Client: What chemical problem does this site on a putative bacterial pterin-4-alpha-carbinolamine dehydratase pose for an antibody Fv?

The target sequence is: MSSLSSENCVEMTSGAKLCPTDEAKSYKGEIPDWHIIFDGMEKLERTFEFDSFAKALEFTNKIGDEAENQGHHPKLITEWGKTTVTWWTHFLGGLHKNDFIMAARTDSLAEKKSC

The starting design is: VH: EVQLVESGGGLVQPGGSLRLSCAASGFTSDYDAMNWVRQAPGKGLEWVGEIVLYEGRGTTHYAESVKGRFTISRDDSKNSLYLQMNSLKTEDTAVYYCARVDLVFDSGGGVLYRNIPWGQGTTVTVSS VL: DIVMTQTPLSLSVTPGQPASISCKSSQSLLDRSGINSLNWVLQKPGQSPQRLIYEASKRDSGVPDRFSGSGSGTDFTLKISRVEAEDVGVYYCMQDLELWTFGQGTKLEIK

A model of the two together, with the target as the first chain:
Amino acid sequence: MSSLSSENCVEMTSGAKLCPTDEAKSYKGEIPDWHIIFDGMEKLERTFEFDSFAKALEFTNKIGDEAENQGHHPKLITEWGKTTVTWWTHFLGGLHKNDFIMAARTDSLAEKKSC
Amino acid sequence: EVQLVESGGGLVQPGGSLRLSCAASGFTSDYDAMNWVRQAPGKGLEWVGEIVLYEGRGTTHYAESVKGRFTISRDDSKNSLYLQMNSLKTEDTAVYYCARVDLVFDSGGGVLYRNIPWGQGTTVTVSS
Amino acid sequence: DIVMTQTPLSLSVTPGQPASISCKSSQSLLDRSGINSLNWVLQKPGQSPQRLIYEASKRDSGVPDRFSGSGSGTDFTLKISRVEAEDVGVYYCMQDLELWTFGQGTKLEIK
């Protein structure tokens, strides 16, 4: 369990800024299975695998509930046996600490799955 | 071209209410951090509050001098920002400006810098 | 709240001469990336405010190179190398590290 998974997302202000490179490297170390990808801007992405579409969809719904609770929302792609989760902060054009927090929280939700 | 146009100013008695509007056009980003700034006659600029639209939620923050009396809201269908002013005081007499933090992106979608265009202002007079 | 203090509050300058305005903040304006969240804003007579300088030292688009910003942390300076008649107005420093706070303004006049 990373310490990030216990943190709450922060409220956005007009002064919010991208996560500094040194901090991003530190946070990335707490979520080693996530990839930093470039898709117009930097994003955090991980694919989770399951034994069925139903299990993948159940995980997707758990992430949805967590996103609503924290006020920060991901891209979710659910396929047979897979859910791909992507976090980024669109209005900043990349990664904010909230993205790393949610990635860690996503990992925690995967560890609690019923399969 | 980026344009911000304030409206809704006028004369109102102390204790009254007034709603200001800020219409925005020409913006190239989905970023919606909007600010209200006022200037009392012969005085400097004073920040009033902001709204940041973030994933369908408008988060607001206010200066202590207006907290509890002023409410910032937006109407996405009209691309407009509103300042609802209640329990007005003579001290609220000012020109009110809206200002937007507009993100300028490079061709790869990364943020180049933050532009801050200002409107032309609308005058509010609170007087008996 | 971050308090911004400008000096002088009024400045009278002969055309062609330099001008300098100081701004001090009650706390450091360095963000976590080491970027100073300090802006300089000009309000010309009868006009809306317009930004001149951002990140303490970067000129906004269309701002003449006679304007320069410097400083870091809590102490900042705006310099005009040669004042021209069109530079008349009130200059404000503004922090945008935590919400927005303006200095009191410095009125620049030509004498």

Consultant: The binder must cover greasy side chains while satisfying the polar groups among them. The target's M12, P20 and F91 share a surface of loops and helices with H72, H73, the charged K17 and E23, and exposed backbone. Numbering is sequential along each chain and follows no antibody scheme. All structures and binding effects here are computed predictions, not experimental findings.

Client: So if I introduce light-chain S37->Y, does binding go down?

Consultant: No, it is predicted to hold steady. In CDR-L1, serine hydrogen-bonds to the target's K17, whereas tyrosine rests against that lysine. The exchange seems about even, and the starting design remains the incumbent, the best so far.

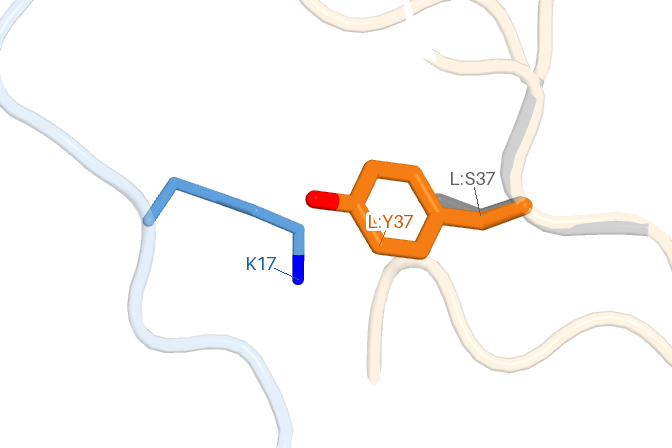
Light-chain S37->Y beside target K17, with the old binder laid onto the new pose, the old side chain gray, the new one orange and the target blue. Each close-up shows one of several predicted models, with close polar atoms joined by dashes; a bond that most other predictions lack is treated as absent in the text.

Client: What is your verdict on light-chain R32->K: a help, a hindrance, or neither?

Consultant: A hindrance to predicted binding. This CDR-L1 arginine lies against the target's P20, while the lysine variant cannot be placed reliably. Since the charge is preserved, arginine's reach or flat guanidinium group may be what matters. Arginine stays.

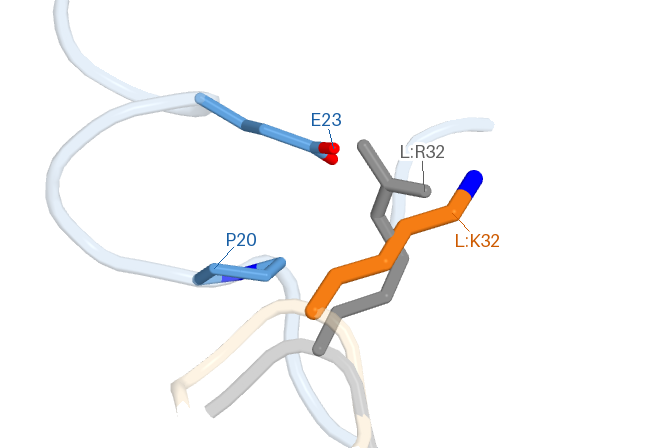
Light-chain R32->K with target P20 and E23.

Client: Assess whether the heavy-chain V52->S variant is likely to gain or lose affinity.

Consultant: It is expected to lose affinity. Valine in CDR-H2 sits against the target's M12 and T13, and with serine the binding arrangement is uncertain. A smaller, polar side chain probably covers that stretch less well, so valine stays.

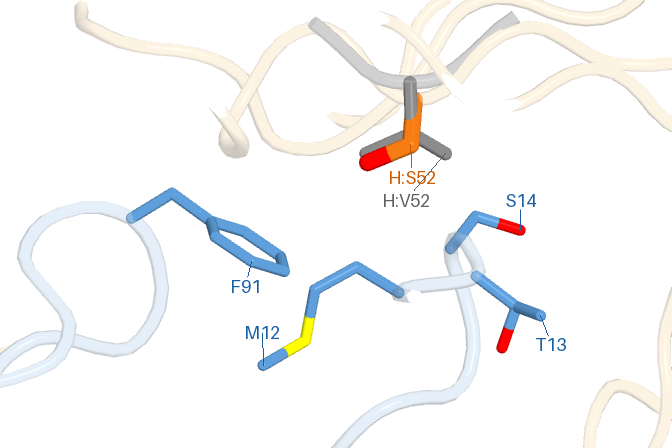
Heavy-chain V52->S laid onto the earlier pose, with target M12, T13, S14 and F91.

Client: Tell me whether heavy-chain Y54->W binds better or worse than the incumbent.

Consultant: Worse, as modelled. This CDR-H2 tyrosine nestles among the target's M12, H72 and F91 and hydrogen-bonds to H72. The tryptophan variant has no dependable structure and is dropped. I infer that its larger ring system cannot reproduce both the fit and the bond.

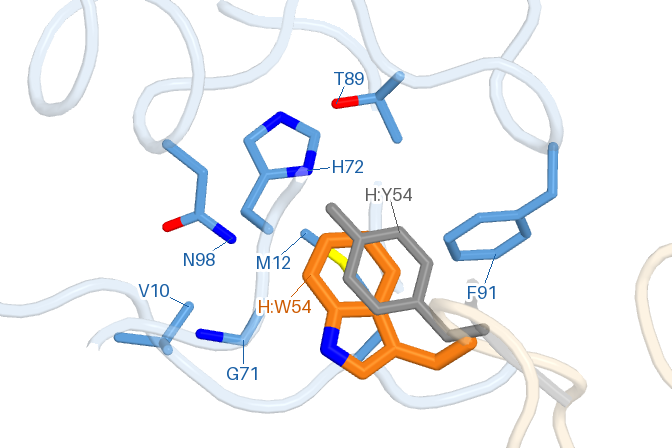
Heavy-chain Y54->W among target residues including M12, H72 and F91.

Client: I'd welcome your opinion on whether heavy-chain L103->F pushes affinity up or down.

Consultant: Up, by prediction, making this variant the incumbent. The local contacts don't explain it: leucine in CDR-H3 touches the target's F91, while phenylalanine has no consistent partner in this model. Elsewhere, heavy-chain R57 gains hydrogen bonds to the backbone of target E68 and N69, so the replacement may act indirectly by changing how the antibody sits.

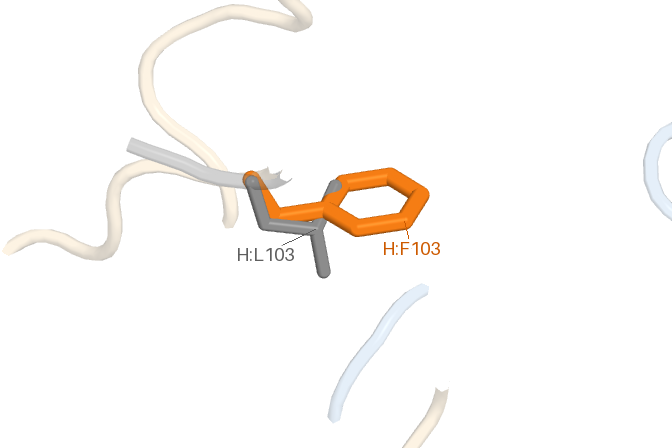
Heavy-chain L103->F, with the old binder laid onto the new pose and no target residue close enough to draw.

Client: If I now introduce heavy-chain L112->V, does binding go down?

Consultant: Yes, predicted binding drops sharply. This CDR-H3 leucine has no lasting contact with the target, and the variant's placement is unclear, so contacts offer no explanation. Perhaps the shorter, beta-branched valine disturbs the loop's shape. Leucine is retained.

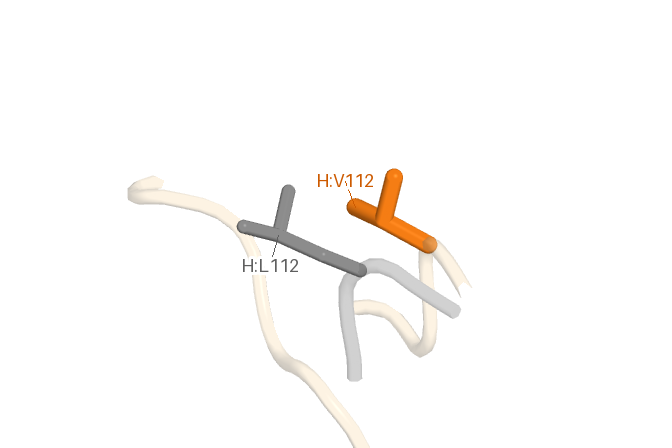
Heavy-chain L112->V laid onto the earlier pose, with no target residue near enough to show.

Client: Is heavy-chain Y54->L a help, a hindrance, or neither?

Consultant: A large predicted hindrance, so tyrosine stays. Its contacts with target M12, H72 and F91 give way to a complex too uncertain to interpret. Leucine is hydrophobic but has neither ring nor hydroxyl, which suggests that greasiness alone is insufficient here.

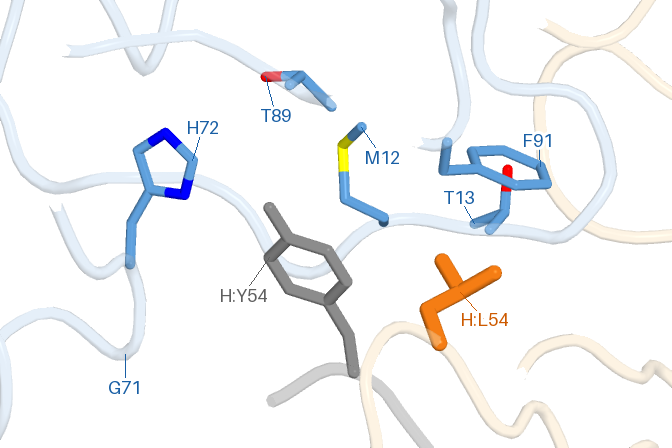
Heavy-chain Y54->L with target residues including M12, T13, H72 and F91.

Client: Is the light-chain R32->I variant likely to gain or lose affinity?

Consultant: It is expected to lose a great deal. In the incumbent, arginine lies against the target's K17 and P20 and forms a salt bridge with E23. No trustworthy arrangement emerges for isoleucine, which is short and cannot form that bridge. Taken with lysine, this suggests that both charge and shape count. Arginine remains.

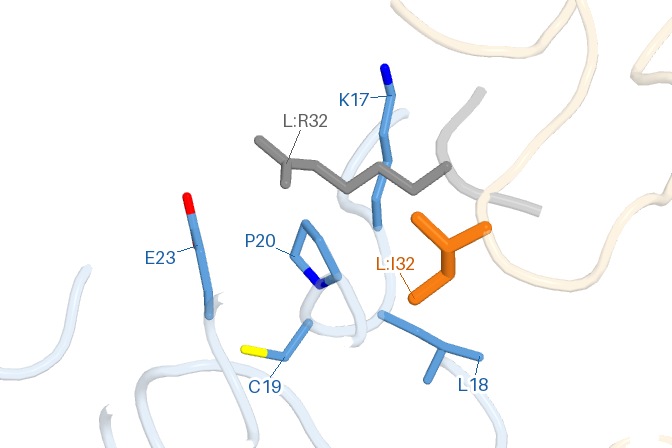
Light-chain R32->I with target K17, L18, C19, P20 and E23.

Client: Does heavy-chain E55->Q leave binding better or worse than the incumbent's?

Consultant: Better, as computed, and the replacement is carried forward. At this CDR-H2 position, both residues touch the target's H73 and hydrogen-bond to its side chain and backbone, so the contacts don't account for the gain. Possibly a neutral amide keeps those bonds while costing less to remove from water than a carboxylate.

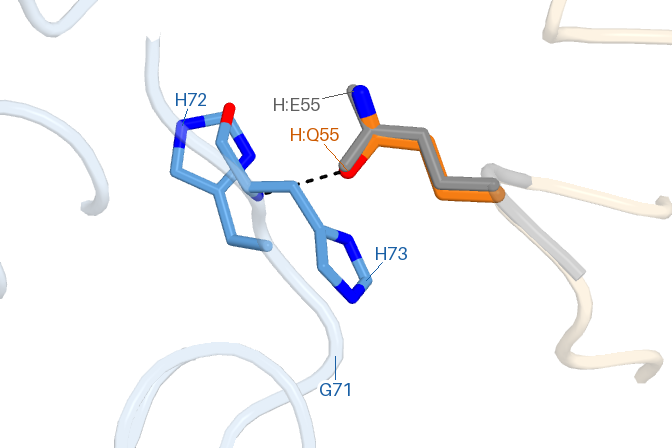
Heavy-chain E55->Q with target G71, H72 and H73.

Client: In your opinion, does light-chain S37->R push affinity up or down?

Consultant: Far down, in the prediction. Serine now only grazes the target's K17, and the arginine variant finds no convincing position. Bulky tyrosine is tolerated in the starting design, so repulsion from the lysine's positive charge seems likelier than size alone. Serine stays.

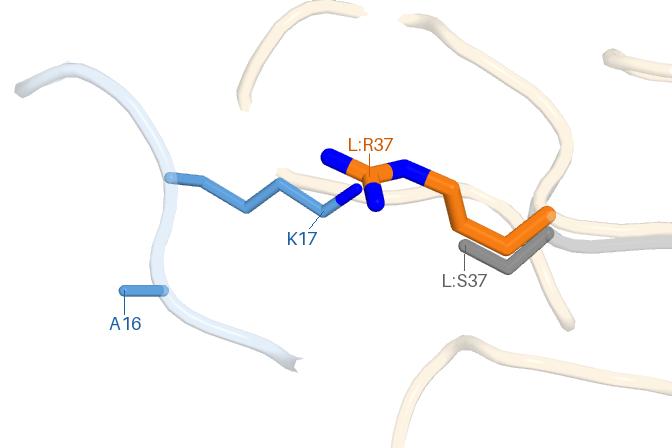
Light-chain S37->R laid onto the earlier pose, with target A16 and K17.

Client: So if I introduce heavy-chain Y54->M, does binding go down?

Consultant: Yes, it is predicted to fall steeply, and the incumbent stands. The variant's contacts cannot be read with confidence. Flexible methionine presumably substitutes poorly for a rigid ring among target M12, H72 and F91, and it has no hydroxyl to offer H72.

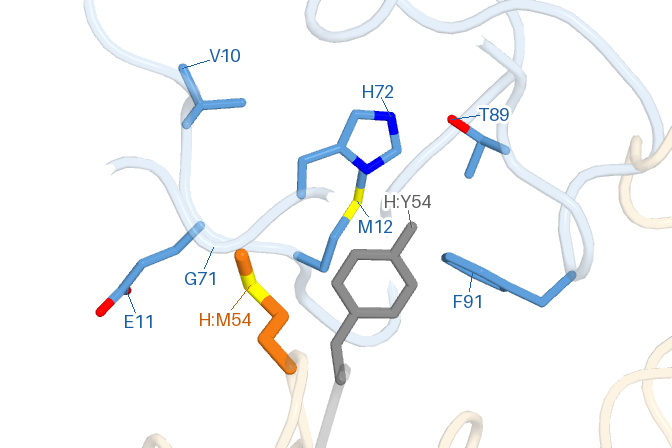
Heavy-chain Y54->M laid onto the earlier pose, near target residues including M12, H72 and F91.

Client: And your verdict on heavy-chain Y54->S: help, hindrance, or neither?

Consultant: A severe hindrance to modelled binding, with no clear bound structure. Serine has a hydroxyl, but is probably too short to reach the target's H72 or cover M12 and F91 as tyrosine does. Tyrosine is kept.

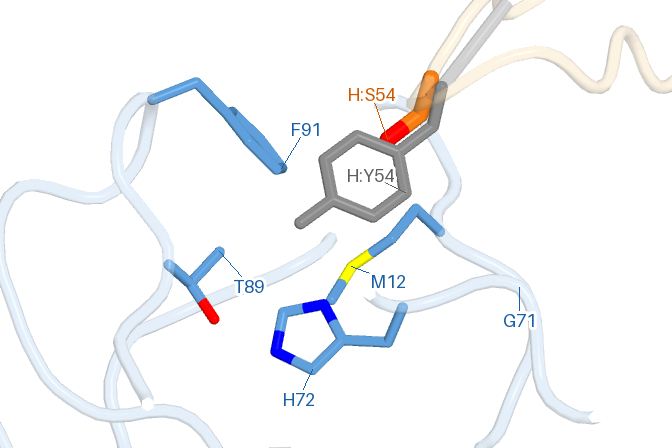
Heavy-chain Y54->S laid onto the earlier pose, with target M12, G71, H72, T89 and F91.

Client: Assess whether heavy-chain R57->G is likely to gain or lose affinity.

Consultant: It is predicted to lose heavily. This CDR-H2 arginine hydrogen-bonds to the backbone of target E68 and N69 and leans on G71. Glycine removes the side chain and may also loosen the loop; either could explain why the variant's placement is unresolved. Arginine is kept.

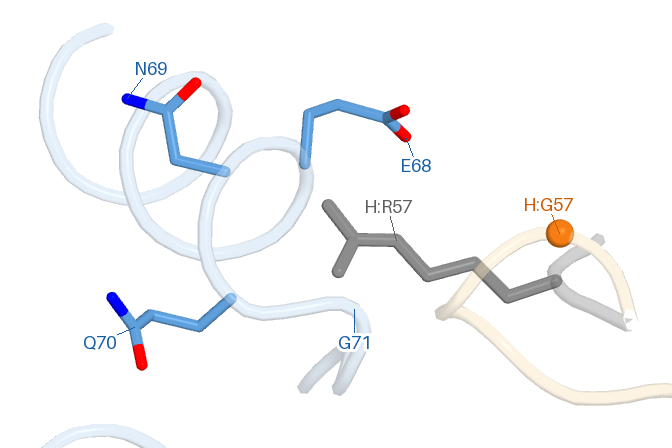
Heavy-chain R57->G laid onto the earlier pose, with target E68, N69, Q70 and G71.

Client: Tell me whether light-chain S33->N leaves binding better or worse.

Consultant: Better, by prediction, and this variant becomes the incumbent. Serine in CDR-L1 merely brushes the target's L18, while asparagine hydrogen-bonds to that residue's backbone and rests against P20. Neighboring light-chain R32 also regains contact with target K17. The longer amide side chain plausibly spans a gap that serine leaves open.

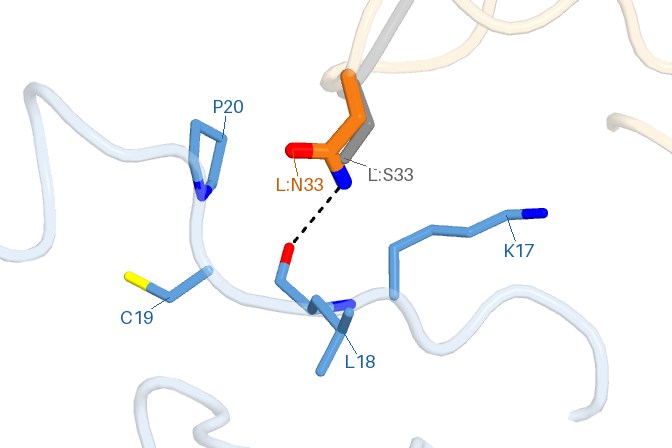
Light-chain S33->N with target K17, L18, C19 and P20.

Client: I'd welcome your view on whether heavy-chain G110->F moves affinity up or down.

Consultant: Down, by a wide computed margin, so glycine stays. In CDR-H3 it skims the target's G40 and M41, and the phenylalanine variant has no reliable fit. There may be no room for a ring, or the loop may need glycine's backbone freedom.

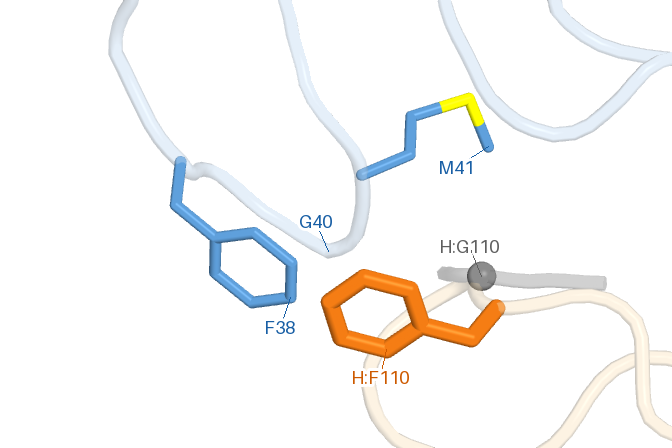
Heavy-chain G110->F laid onto the earlier pose, with target F38, G40 and M41.

Client: Which design is best overall?

Consultant: The one combining heavy-chain L103->F and E55->Q with light-chain S33->N. It is predicted to bind far better than the start, and its interface is modelled with confidence.

Its sequence is: VH: EVQLVESGGGLVQPGGSLRLSCAASGFTSDYDAMNWVRQAPGKGLEWVGEIVLYQGRGTTHYAESVKGRFTISRDDSKNSLYLQMNSLKTEDTAVYYCARVDFVFDSGGGVLYRNIPWGQGTTVTVSS VL: DIVMTQTPLSLSVTPGQPASISCKSSQSLLDRNGINSLNWVLQKPGQSPQRLIYEASKRDSGVPDRFSGSGSGTDFTLKISRVEAEDVGVYYCMQDLELWTFGQGTKLEIK

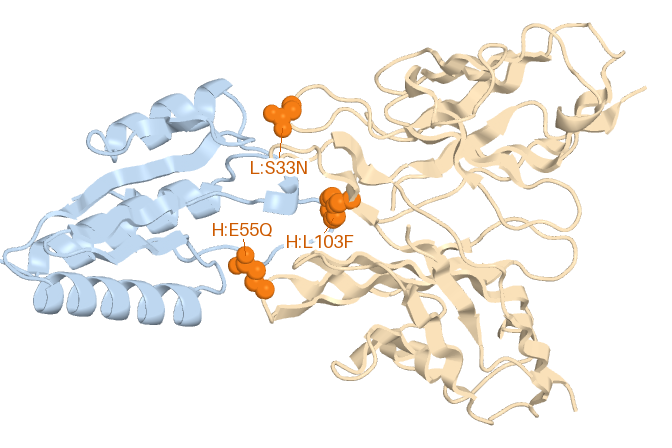
The whole final complex, with the target pale blue, the binder pale orange and side chains that differ from the start as orange spheres.

Client: What does this target want from a binder?

Consultant: In heavy-chain CDR-H2, the predictions favor tyrosine at 54, combining a ring against target M12, H72 and F91 with a hydrogen bond to H72. They prefer valine to serine at 52, beside target T13 and S14, and neutral glutamine to glutamate at 55, facing H73. Arginine at 57 supplies hydrogen bonds to the target backbone at E68 and N69.

In the final model, heavy-chain Y31, F103 and V111 gather around the target's F91, and heavy-chain R114 bonds to its backbone, though of these only position 103 is compared with an alternative.

On the light chain, the predictions favor arginine at 32 for target P20 and E23, and asparagine at 33 for the backbone of target L18. Light-chain D31, left unchanged, forms a salt bridge with target K17.

They argue against replacing heavy-chain Y54 or light-chain R32, even with close chemical relatives, against shortening heavy-chain V52, R57 or L112, against a bulky ring at heavy-chain 110, and against arginine at light-chain 37 beside the target's lysine. Overall, they favor closely fitted nonpolar cover around the target's F91, flanked by polar side chains long enough to reach its backbone.